# Designing an Antibody Fv Against a COQ10 START Domain Protein

The target is a coenzyme Q-binding protein COQ10 START domain-containing protein from Bacteroidota.

Target sequence: MRLDLQTPVAGDYRQVLARFDRSLFEQLTPPGAKVELVRFDGSHKGDVVHIRLHLPLLPAQDWVSHITDEGETEERAWFVDEGRQLPFFLRQWKHQHIVENRGASCVIIDRIDFGTPGWLPAFLLWPVLWAQFAFRKPVYRRVFGRT

Starting Fv, numbered sequentially along each chain: VH: EVKLEESGGGLVQPGGSMKLSCAASGFIFSHHKMDWVRQSPEKGLEWVAEIRKKSNNYAIHYAESVKGRFTVSRDDSKSSVYLQMNSLRAEDTGIYYCSGINFEYWGQGTLVTVSA VL: QVVLTQSPGIMSASPGEKVTITCSASSSVAEVYWFQQKPGTSPKLWIYSYYPHDSGVPARFRGSGSGTSYSLTISRMEAEDAATYYCQQYHNNIYTFGGGTKLEIK

This is the structural model for those sequences.
Amino acid sequence: MRLDLQTPVAGDYRQVLARFDRSLFEQLTPPGAKVELVRFDGSHKGDVVHIRLHLPLLPAQDWVSHITDEGETEERAWFVDEGRQLPFFLRQWKHQHIVENRGASCVIIDRIDFGTPGWLPAFLLWPVLWAQFAFRKPVYRRVFGRT
Amino acid sequence: EVKLEESGGGLVQPGGSMKLSCAASGFIFSHHKMDWVRQSPEKGLEWVAEIRKKSNNYAIHYAESVKGRFTVSRDDSKSSVYLQMNSLRAEDTGIYYCSGINFEYWGQGTLVTVSA
Amino acid sequence: QVVLTQSPGIMSASPGEKVTITCSASSSVAEVYWFQQKPGTSPKLWIYSYYPHDSGVPARFRGSGSGTSYSLTISRMEAEDAATYYCQQYHNNIYTFGGGTKLEIK
């Protein structure tokens, strides 16, 4: 199932993507979630991001993503993370972080492909994930500027 | 094409010193951490050290077996990583590999023999 | 530091057999990597946690496990799969390797 959120922001698309660092990642923490950052290498191919997700009444859930792809053209810059260890409610996770050129401004695209285990219909998780990632929009506008 | 090439190995006496070099090409070197891994018949593969990229403040970590004796360094302008080995012991004998992009690429290795 | 114990140390398999190699960790780890090495060559990253590293690694290879117990499985042994396999983990800025498993073709 796919989630696609777009956020117009000010600035150059290459510089915006280059600022996807540990500081931004920490600011993008979803509200209501307790997230421990165990490892953050960065956003280049081969980098690893490991978070520990703390849910009420459950053991801590390890979420390990690997950066599997990155690139830049005159139209956009991107990196892709893919889940290698996932919390119990996810079976597949691919998050494309794309910044598209709009001249004097750009658009941040969060494109997520996810799968759930058989006991959890993906359509039930979709609104929850949408809400969690929608909270990124005001953070992006604050950090990079409004268009 | 990614290439990693180690050099500087050879025969050295116990207590001696040696410096290994690794030249990298085919990728943006400053964007990636580098690692040294050694191999011997007795211990198999053994991770030796890492040096992280500039965005990680060039953080350095060592295996306990080499800590205090080995020093890893890098020069991003030369796309090179180095391993200074001091107070060498017989158990440091082995093939030394440099590895990049989180162990995706490996050099051919350079042989270090510590023997009286 | 986390000690990885591989089992068996050496094994043989006939073409078409299912092969399972185990990697046991002294304390819980989040994932393990698997490396393949043939004589006279450098190790190759083979498995990221559960899946082949890239399309050049045959789909018959799979990783499994969690916590302290991990496995590498070859669904159908082929002659080209004869090699030494190492597991690796990362914990608290330290990487450790298992002792290796030499897999031979019968």
């Amino acid at each position: 199932m796919r989630l696609d959120l777009q956020t117009p922001v000010a600035g150059d698309y290459r510089q915006v993507l280059a600022r996807f660092d540990r500081s931004l990642f920490e600011q993008l923490t979803p509200p209501g979630a307790k997230v421990e950052l165990v490892r953050f290498d960065g956003s280049h191919k081969g980098d690893v991001v490991h978070i520990r997700l703390h849910l009420p009444l459950l053991p801590a859930q390890d979420w390990v993503s690997h950066i599997t792809d990155e690139g830049e053209t005159e139209e956009r810059a991107w990196f892709v993370d893919e889940g290698r260890q996932l919390p119990f409610f996810l079976r597949q996770w691919k998050h494309q972080h794309i910044v598209e050129n709009r001249g004097a401004s750009c658009v941040i695209i969060d494109r997520i492909d996810f799968g759930t285990p058989g006991w959890l219909p993906a359509f039930l998780l979709w609104p929850v994930l949408w809400a969690q990632f929608a909270f990124r929009k005001p953070v992006y506008r604050r950090v990079f500027g409004r268009t | 094409e990614v290439k990693l090439e180690e050099s500087g190995g050879g025969l050295v006496q116990p207590g001696g010193s040696m410096k290994l070099s690794c030249a990298a090409s085919g990728f943006i070197f400053s964007h990636h951490k580098m690692d040294w891994v050694r191999q011997s018949p007795e211990k198999g593969l053994e991770w030796v050290a890492e040096i992280r990229k500039k965005s990680n403040n060039y953080a350095i970590h060592y295996a306990e077996s080499v800590k205090g004796r080995f020093t890893v360094s890098r020069d991003d302008s030369k796309s090179s990583v180095y391993l200074q080995m001091n107070s060498l012991r017989a158990e440091d004998t082995g093939i030394y590999y440099c590895s990049g992009i989180n162990f995706e690429y490996w050099g051919q290795g350079t042989l270090v023999t510590v023997s009286a | 530091q986390v000690v990885l114990t591989q089992s068996p140390g050496i094994m043989s398999a006939s073409p078409g057999e299912k092969v399972t190699i185990t990697c046991s960790a002294s304390s819980s780890v989040a994932e393990v990597y698997w490396f393949q090495q043939k004589p006279g060559t450098s190790p190759k990253l083979w498995i990221y946690s559960y899946y082949p590293h890239d399309s050049g690694v045959p789909a018959r290879f799979r990783g499994s496990g969690s916590g302290t117990s991990y496995s590498l499985t070859i669904s159908r042994m082929e002659a080209e799969d004869a090699a030494t396999y190492y597991c690796q983990q990362y914990h608290n800025n330290i990487y450790t390797f298992g002792g290796g498993t030499k897999l031979e073709i019968k």

Every structure and binding change here is computed from modelled interfaces rather than measured.

## Light-chain A30Y/Y90K

Problem: Light-chain Ala30 rests against target Asp62, and light-chain Tyr90 against target Arg39. What do tyrosine and lysine, respectively, do in their places?

Solution: Predicted binding is far weaker, so the starting design remains the parent. The candidate cannot be placed reliably, leaving its contacts unknown. Tyrosine may crowd the interface, or lysine may repel Arg39.

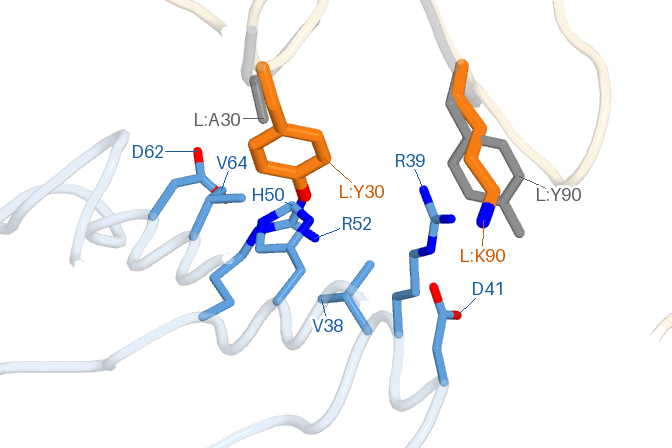
Light-chain A30Y/Y90K laid onto the parent's pose, with old side chains gray, new ones orange and target residues, including Arg39 and Asp62, blue. In every panel, a dashed line is a polar contact in that particular model; the text follows the consensus of the predictions, so the two can differ.

## Heavy-chain N56R, light-chain Y95V

Problem: Heavy-chain Asn56 hydrogen-bonds to the backbone of target Asp41, and light-chain Tyr95 to target Arg39. Can arginine and valine stand in?

Solution: The pair is predicted to be severely damaging and is dropped. No dependable structure emerges, but valine lacks tyrosine's hydroxyl, and arginine may be too long to reproduce asparagine's bond.

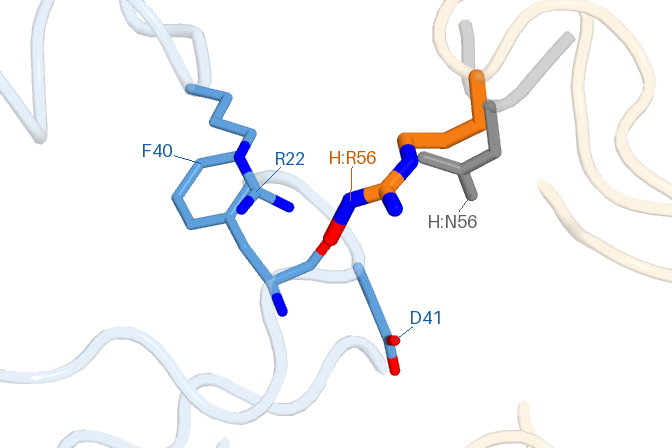
Heavy-chain N56R with target Arg22, Phe40 and Asp41.

## Heavy-chain H31N, light-chain A30I

Problem: Heavy-chain His31 touches and hydrogen-bonds to target His44, while light-chain Ala30 meets only target Asp62. What if the first shrinks and the second grows?

Solution: Predicted binding is improved, and this candidate becomes the parent. Asn31 still touches His44, without the bond. Ile30 spans target His50, Asp62, Val64 and Gln85, although light-chain Tyr50 loses Gln85. The broader packing plausibly outweighs the lost contacts.

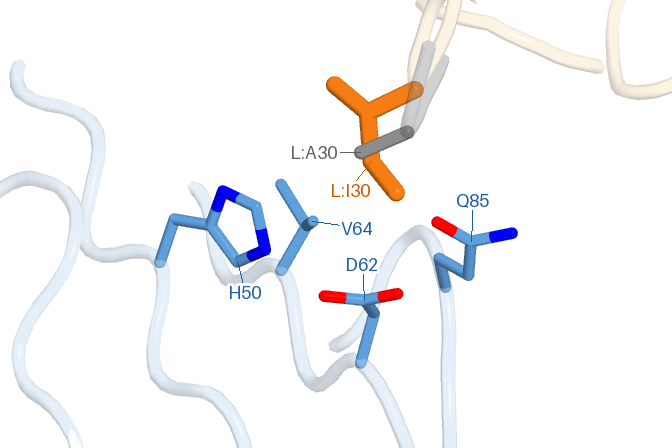
Light-chain A30I with target His50, Asp62, Val64 and Gln85.

## Heavy-chain R52D, light-chain I30L

Problem: Heavy-chain Arg52 forms a salt bridge with target Asp41 but lies near the target's positive Arg39. Light-chain Ile30 covers the patch around target His50. How does a charge reversal fare alongside leucine?

Solution: It is predicted to diminish binding, so the parent stays. Asp52 finds no stable partner, while heavy-chain Lys33 takes up both the Asp41 bridge and the proximity to Arg39. Leu30 keeps target His50 and Asp62 and bonds through its backbone to Gln85, but loses Val64. The repulsion seems merely relocated, and the packing poorer.

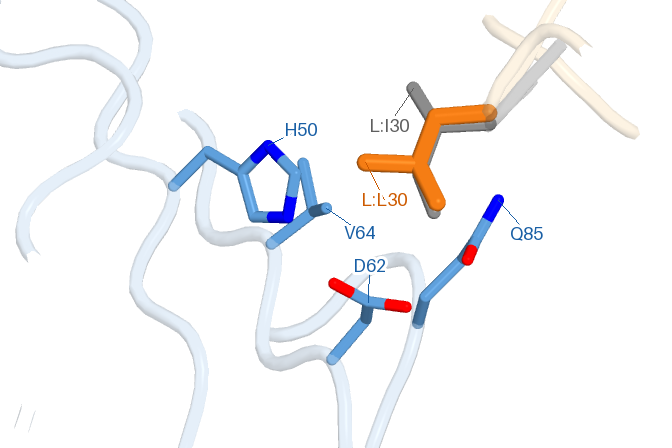
Light-chain I30L with target His50, Asp62, Val64 and Gln85.

## Heavy-chain K53S, light-chain Y48H

Problem: Heavy-chain Lys53 bonds to the target's Asp41 backbone and pairs with its Asp47. Light-chain Tyr48, in the framework, grazes target His66 and Arg84. Will smaller residues serve?

Solution: Predicted binding is reduced, and neither substitution is kept. Ser53 makes no lasting contact, His48 only brushes His66, and hydrogen bonds shift elsewhere. Serine probably lacks the reach and charge to engage Asp47.

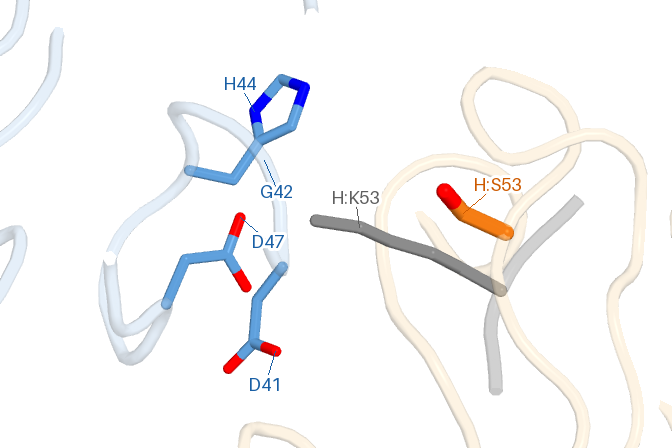
Heavy-chain K53S with target Asp41, His44 and Asp47.

## Heavy-chain N31H, light-chain I30P

Problem: Heavy-chain Asn31 leans on target His44, and light-chain Ile30 on the patch around target His50. What follows from restoring histidine and introducing proline?

Solution: The candidate is predicted to impair binding greatly and is set aside. His31 regains its hydrogen bond, but Pro30 keeps only His50 packing, plus a backbone bond to target Gln85. Proline's short, rigid ring likely covers too little surface.

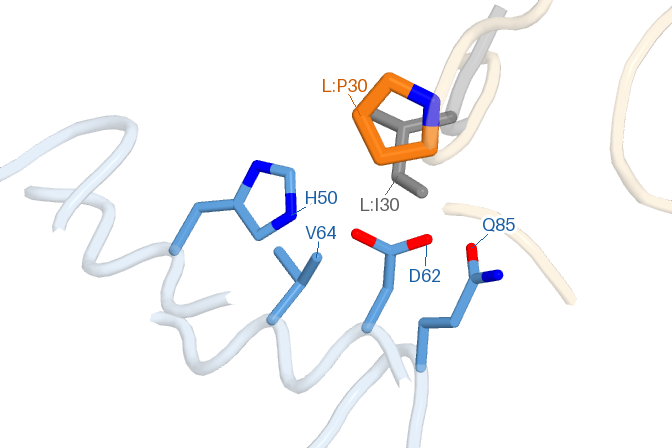
Light-chain I30P with target His50, Asp62, Val64 and Gln85.

## Heavy-chain I101R, light-chain Y33R

Problem: Heavy-chain Ile101 lies against target Lys45, and light-chain Tyr33 contacts and hydrogen-bonds to target His66. How does arginine suit these sites?

Solution: Predicted binding is much weaker, leaving the parent in place. Arg101 sets its positive charge beside Lys45, Arg33 disengages, and heavy-chain Arg52 loses its bridge to target Asp41. Repulsion and lost contacts probably both contribute.

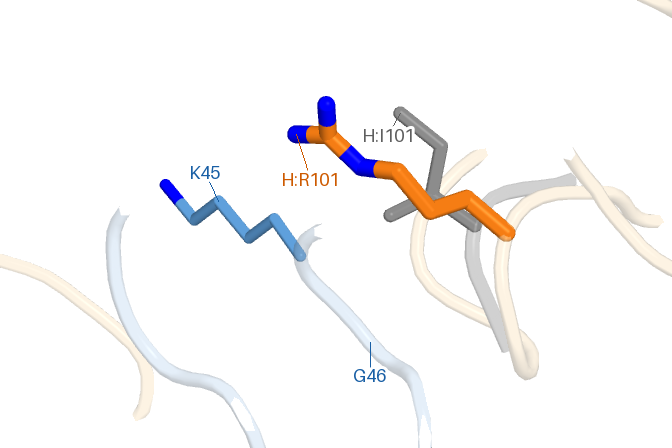
Heavy-chain I101R with target Lys45 and Gly46.

## Light-chain Y48L/Y95N

Problem: Light-chain Tyr48 skims target His66 and Arg84, while light-chain Tyr95 hydrogen-bonds to target Arg39. What happens without these rings?

Solution: The substitutions are predicted to be tolerated, with no clear gain, and the parent is retained. Leu48 settles against His66, Asn95 has no steady partner, and light-chain Tyr33 loses its bond to His66. Closer packing may offset the missing bonds, or they may matter little.

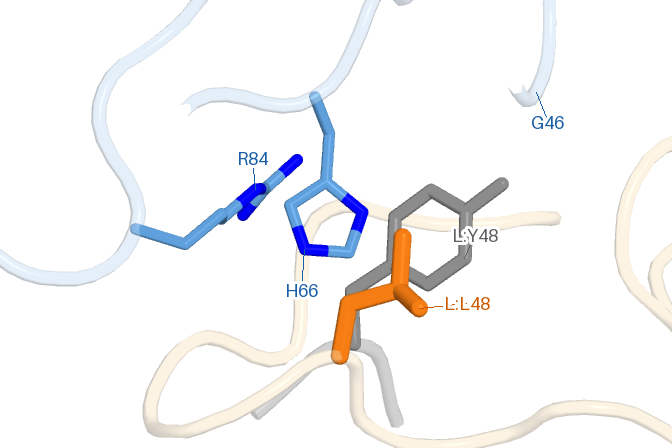
Light-chain Y48L with target Gly46, His66 and Arg84.

## Light-chain V32L/H53F

Problem: Neither Val32 nor His53 of the light chain consistently touches the target. Does changing them matter?

Solution: The pair is predicted to be advantageous and is carried forward. Leu32 still makes no stable contact, and Phe53 just reaches target Arg84. Light-chain Glu31 trades its bond with target His66 for a salt bridge to Arg39 and contact with Val64, while light-chain Ile30 stops packing against target Val64 and Gln85. Direct contacts hardly explain the gain, which may come from this rearrangement.

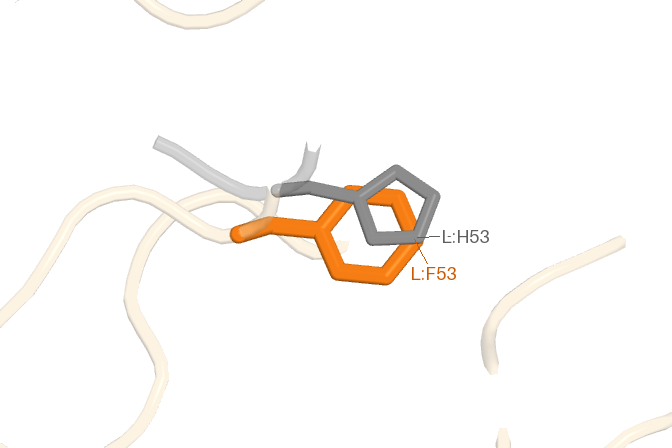
Light-chain H53F, with no target residue near enough to be drawn.

## Heavy-chain N102E, light-chain Y95Q

Problem: Heavy-chain Asn102 sits on target Gly46 and bonds to its backbone, and light-chain Tyr95 bonds to target Arg39. What do glutamate and glutamine offer?

Solution: Predicted binding is sharply reduced, so both are discarded. Glu102 touches target Gly46 and Val48 and pairs with Arg39, but loses the backbone bond and approaches the target's negative Asp41. Gln95 and light-chain Glu31 both lose Arg39. Although heavy-chain Glu104 gains a bridge to target Lys45, the new charge may displace more than it adds.

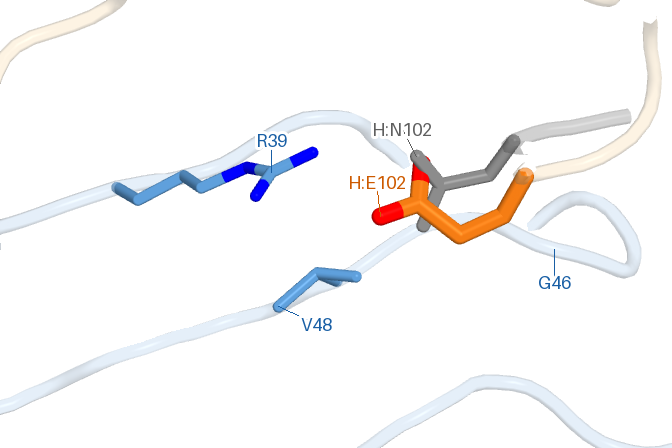
Heavy-chain N102E with target Arg39, Gly46 and Val48.

## Light-chain I30T/L32M

Problem: Light-chain Ile30 now touches target His50 and Asp62, while light-chain Leu32 has no regular target partner. Are threonine and methionine equivalent to them?

Solution: Together they are predicted to impair binding, and the parent stands. The contacts are unchanged and do not explain why. Threonine's smaller nonpolar surface is one possibility.

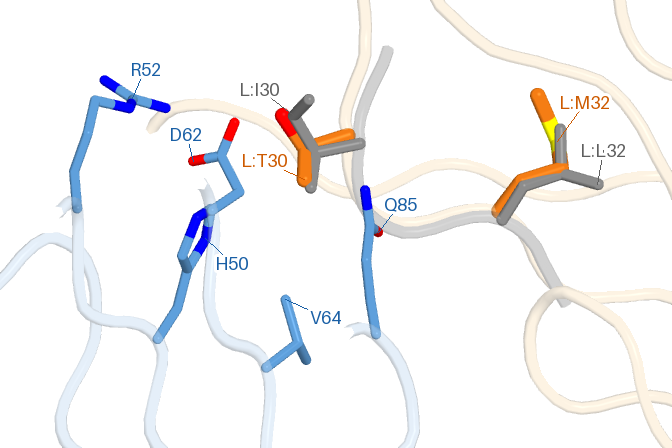
Light-chain I30T/L32M with target His50, Arg52, Asp62, Val64 and Gln85.

## Heavy-chain N31F, light-chain E31M

Problem: Heavy-chain Asn31 meets target His44. Light-chain Glu31 pairs with target Arg39 and touches Val64. What if both become hydrophobic?

Solution: This is predicted to be highly damaging and is not adopted. Phe31 keeps His44 and Met31 keeps Val64, but the Arg39 bridge disappears. That loss is a likely cause, despite a new bridge from heavy-chain Glu104 to target Lys45.

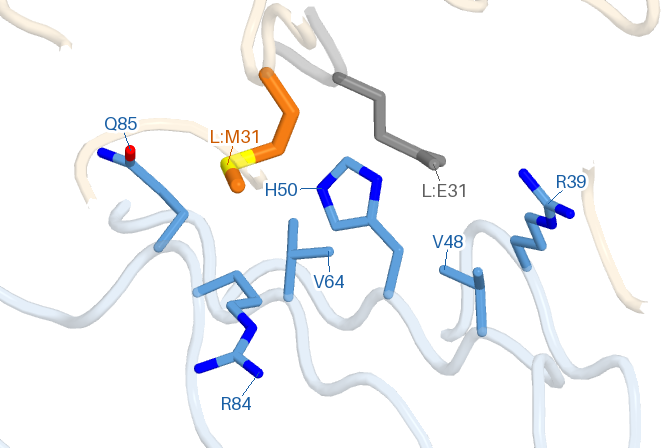
Light-chain E31M with target residues including Arg39, His50 and Val64.

## Heavy-chain N31S/H32N

Problem: Heavy-chain Asn31 and His32 both contact target His44, and His32 also bonds to the target's Lys45 backbone. How does trimming both side chains play out?

Solution: Predicted binding is weaker, so the parent continues. Ser31 still meets His44, but Asn32 only grazes Lys45. The loss of histidine's ring contact and hydrogen bond is the likelier cost.

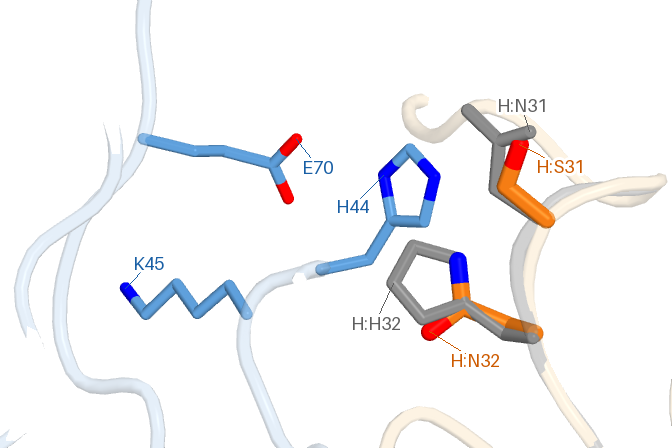
Heavy-chain N31S/H32N with target His44, Lys45 and Glu70.

## Heavy-chain K53R, light-chain Y51R

Problem: Heavy-chain Lys53 engages target Asp47 and the Asp41 backbone, while light-chain Tyr51 lightly brushes target Arg84 and Arg91. What does arginine do at each?

Solution: The combination is predicted to boost binding and becomes the parent. Arg53 preserves lysine's interactions and adds packing against target His44. Heavy-chain Arg52 gains packing with target Asp41, and heavy-chain Glu104 bridges to target Lys45, though light-chain Glu31 leaves target Val64. Since Arg51 sits near the like-charged Arg84, the broad, flat guanidinium of Arg53 is the more plausible benefit.

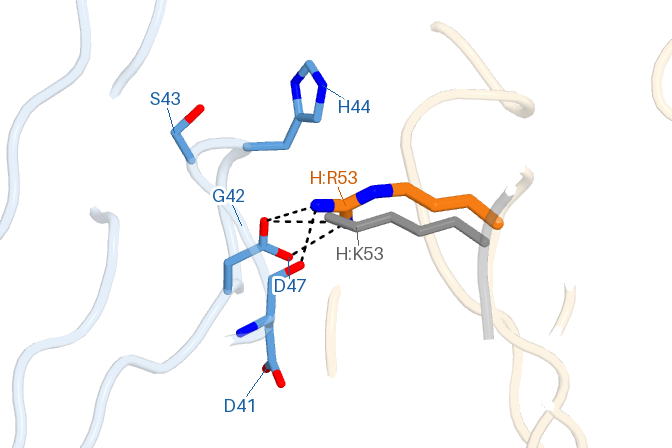
Heavy-chain K53R with target Asp41, His44 and Asp47.

## Heavy-chain R53K, light-chain I30P

Problem: Heavy-chain Arg53 holds target Asp41, His44 and Asp47. Light-chain Ile30 touches target His50 and Asp62, and its backbone bonds to Gln85. How do lysine and proline compare?

Solution: They are predicted to diminish binding steeply, and the parent is kept. Lys53 loses His44, Pro30 retains only His50, and light-chain Glu31 gives up target Arg39 for His66. Thinner packing at both sites may be compounded by proline reshaping its loop.

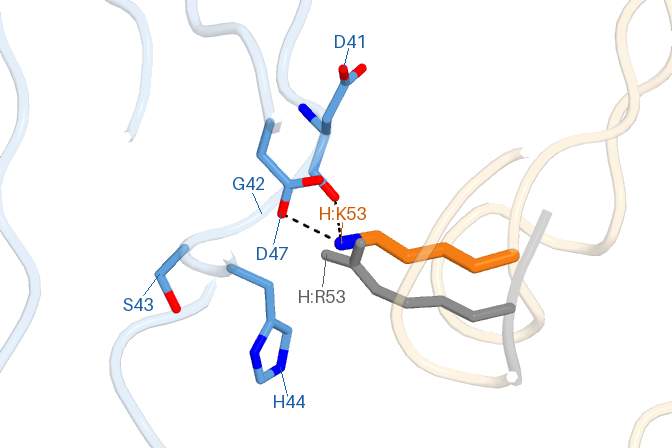
Heavy-chain R53K with target Asp41, His44 and Asp47.

## Heavy-chain R53N, light-chain I30K

Problem: Heavy-chain Arg53 pairs with target Asp47, and light-chain Ile30 lies against target Asp62. Can the positive charge move from one site to the other?

Solution: Predicted binding is greatly reduced, so the candidate is dropped. Lys30 keeps isoleucine's contacts and adds a bridge to Asp62, but Asn53 only skims target His44. The new bridge apparently cannot replace the hold on target Asp41 and Asp47.

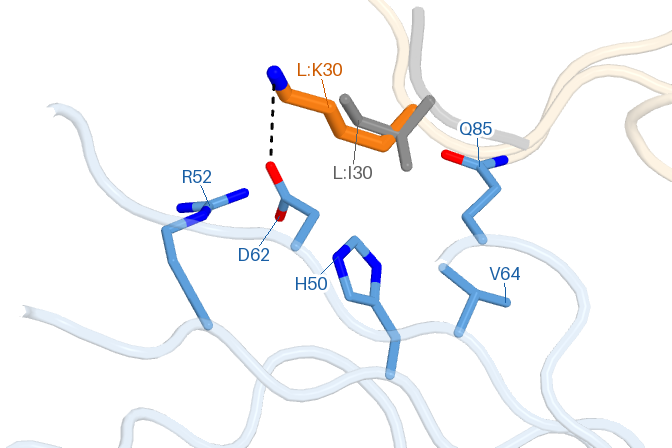
Light-chain I30K with target His50, Arg52, Asp62, Val64 and Gln85.

## Heavy-chain N31H, light-chain R51Q

Problem: Heavy-chain Asn31 touches target His44, and light-chain Arg51 lies near target Arg84. What comes of restoring histidine while removing that like charge?

Solution: Predicted binding is essentially unchanged, and the parent remains. His31 touches His44, while Gln51 makes no lasting contact. Both positions seem permissive, unless opposing effects cancel.

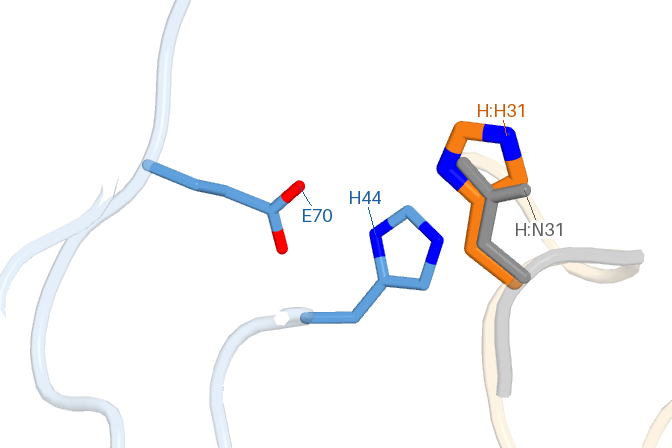
Heavy-chain N31H with target His44 and Glu70.

## What the predictions favor

The best design combines heavy-chain H31N/K53R with light-chain A30I/V32L/Y51R/H53F. Its interface is modelled with confidence, and its predicted binding is far stronger than the starting design's.

Final sequence: VH: EVKLEESGGGLVQPGGSMKLSCAASGFIFSNHKMDWVRQSPEKGLEWVAEIRRKSNNYAIHYAESVKGRFTVSRDDSKSSVYLQMNSLRAEDTGIYYCSGINFEYWGQGTLVTVSA VL: QVVLTQSPGIMSASPGEKVTITCSASSSVIELYWFQQKPGTSPKLWIYSYRPFDSGVPARFRGSGSGTSYSLTISRMEAEDAATYYCQQYHNNIYTFGGGTKLEIK

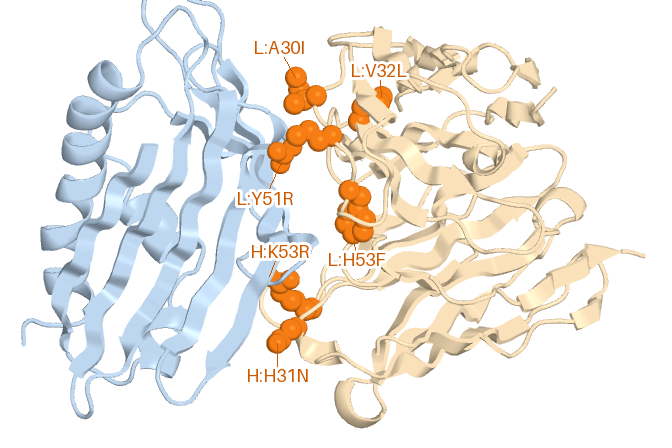
The final complex, with the target pale blue, the binder pale orange and side chains that differ from the start as orange spheres.

Because substitutions come in pairs, each position's role is an inference. On the heavy chain, the predictions favor long, positive side chains at 52 and 53, facing target Asp41 and Asp47, with arginine at 53 also reaching target His44. They favor keeping heavy-chain His32 and Asn102 for hydrogen bonds to the target backbone, and nonpolar Ile101 against target Lys45.

On the light chain, they favor isoleucine at 30 against target His50 and Asp62, glutamate at 31 to pair with target Arg39, and tyrosines at 33 and 90 against target His66 and Arg39. Light-chain Leu32 and Phe53 appear to help together, perhaps indirectly. Heavy-chain position 31 and light-chain positions 48, 51 and 95 accept some variation.

The predictions disfavor proline at light-chain 30, short neutral residues at heavy-chain 53, added positive charge beside target Lys45 or Arg39, and new salt bridges that come at the expense of established ones.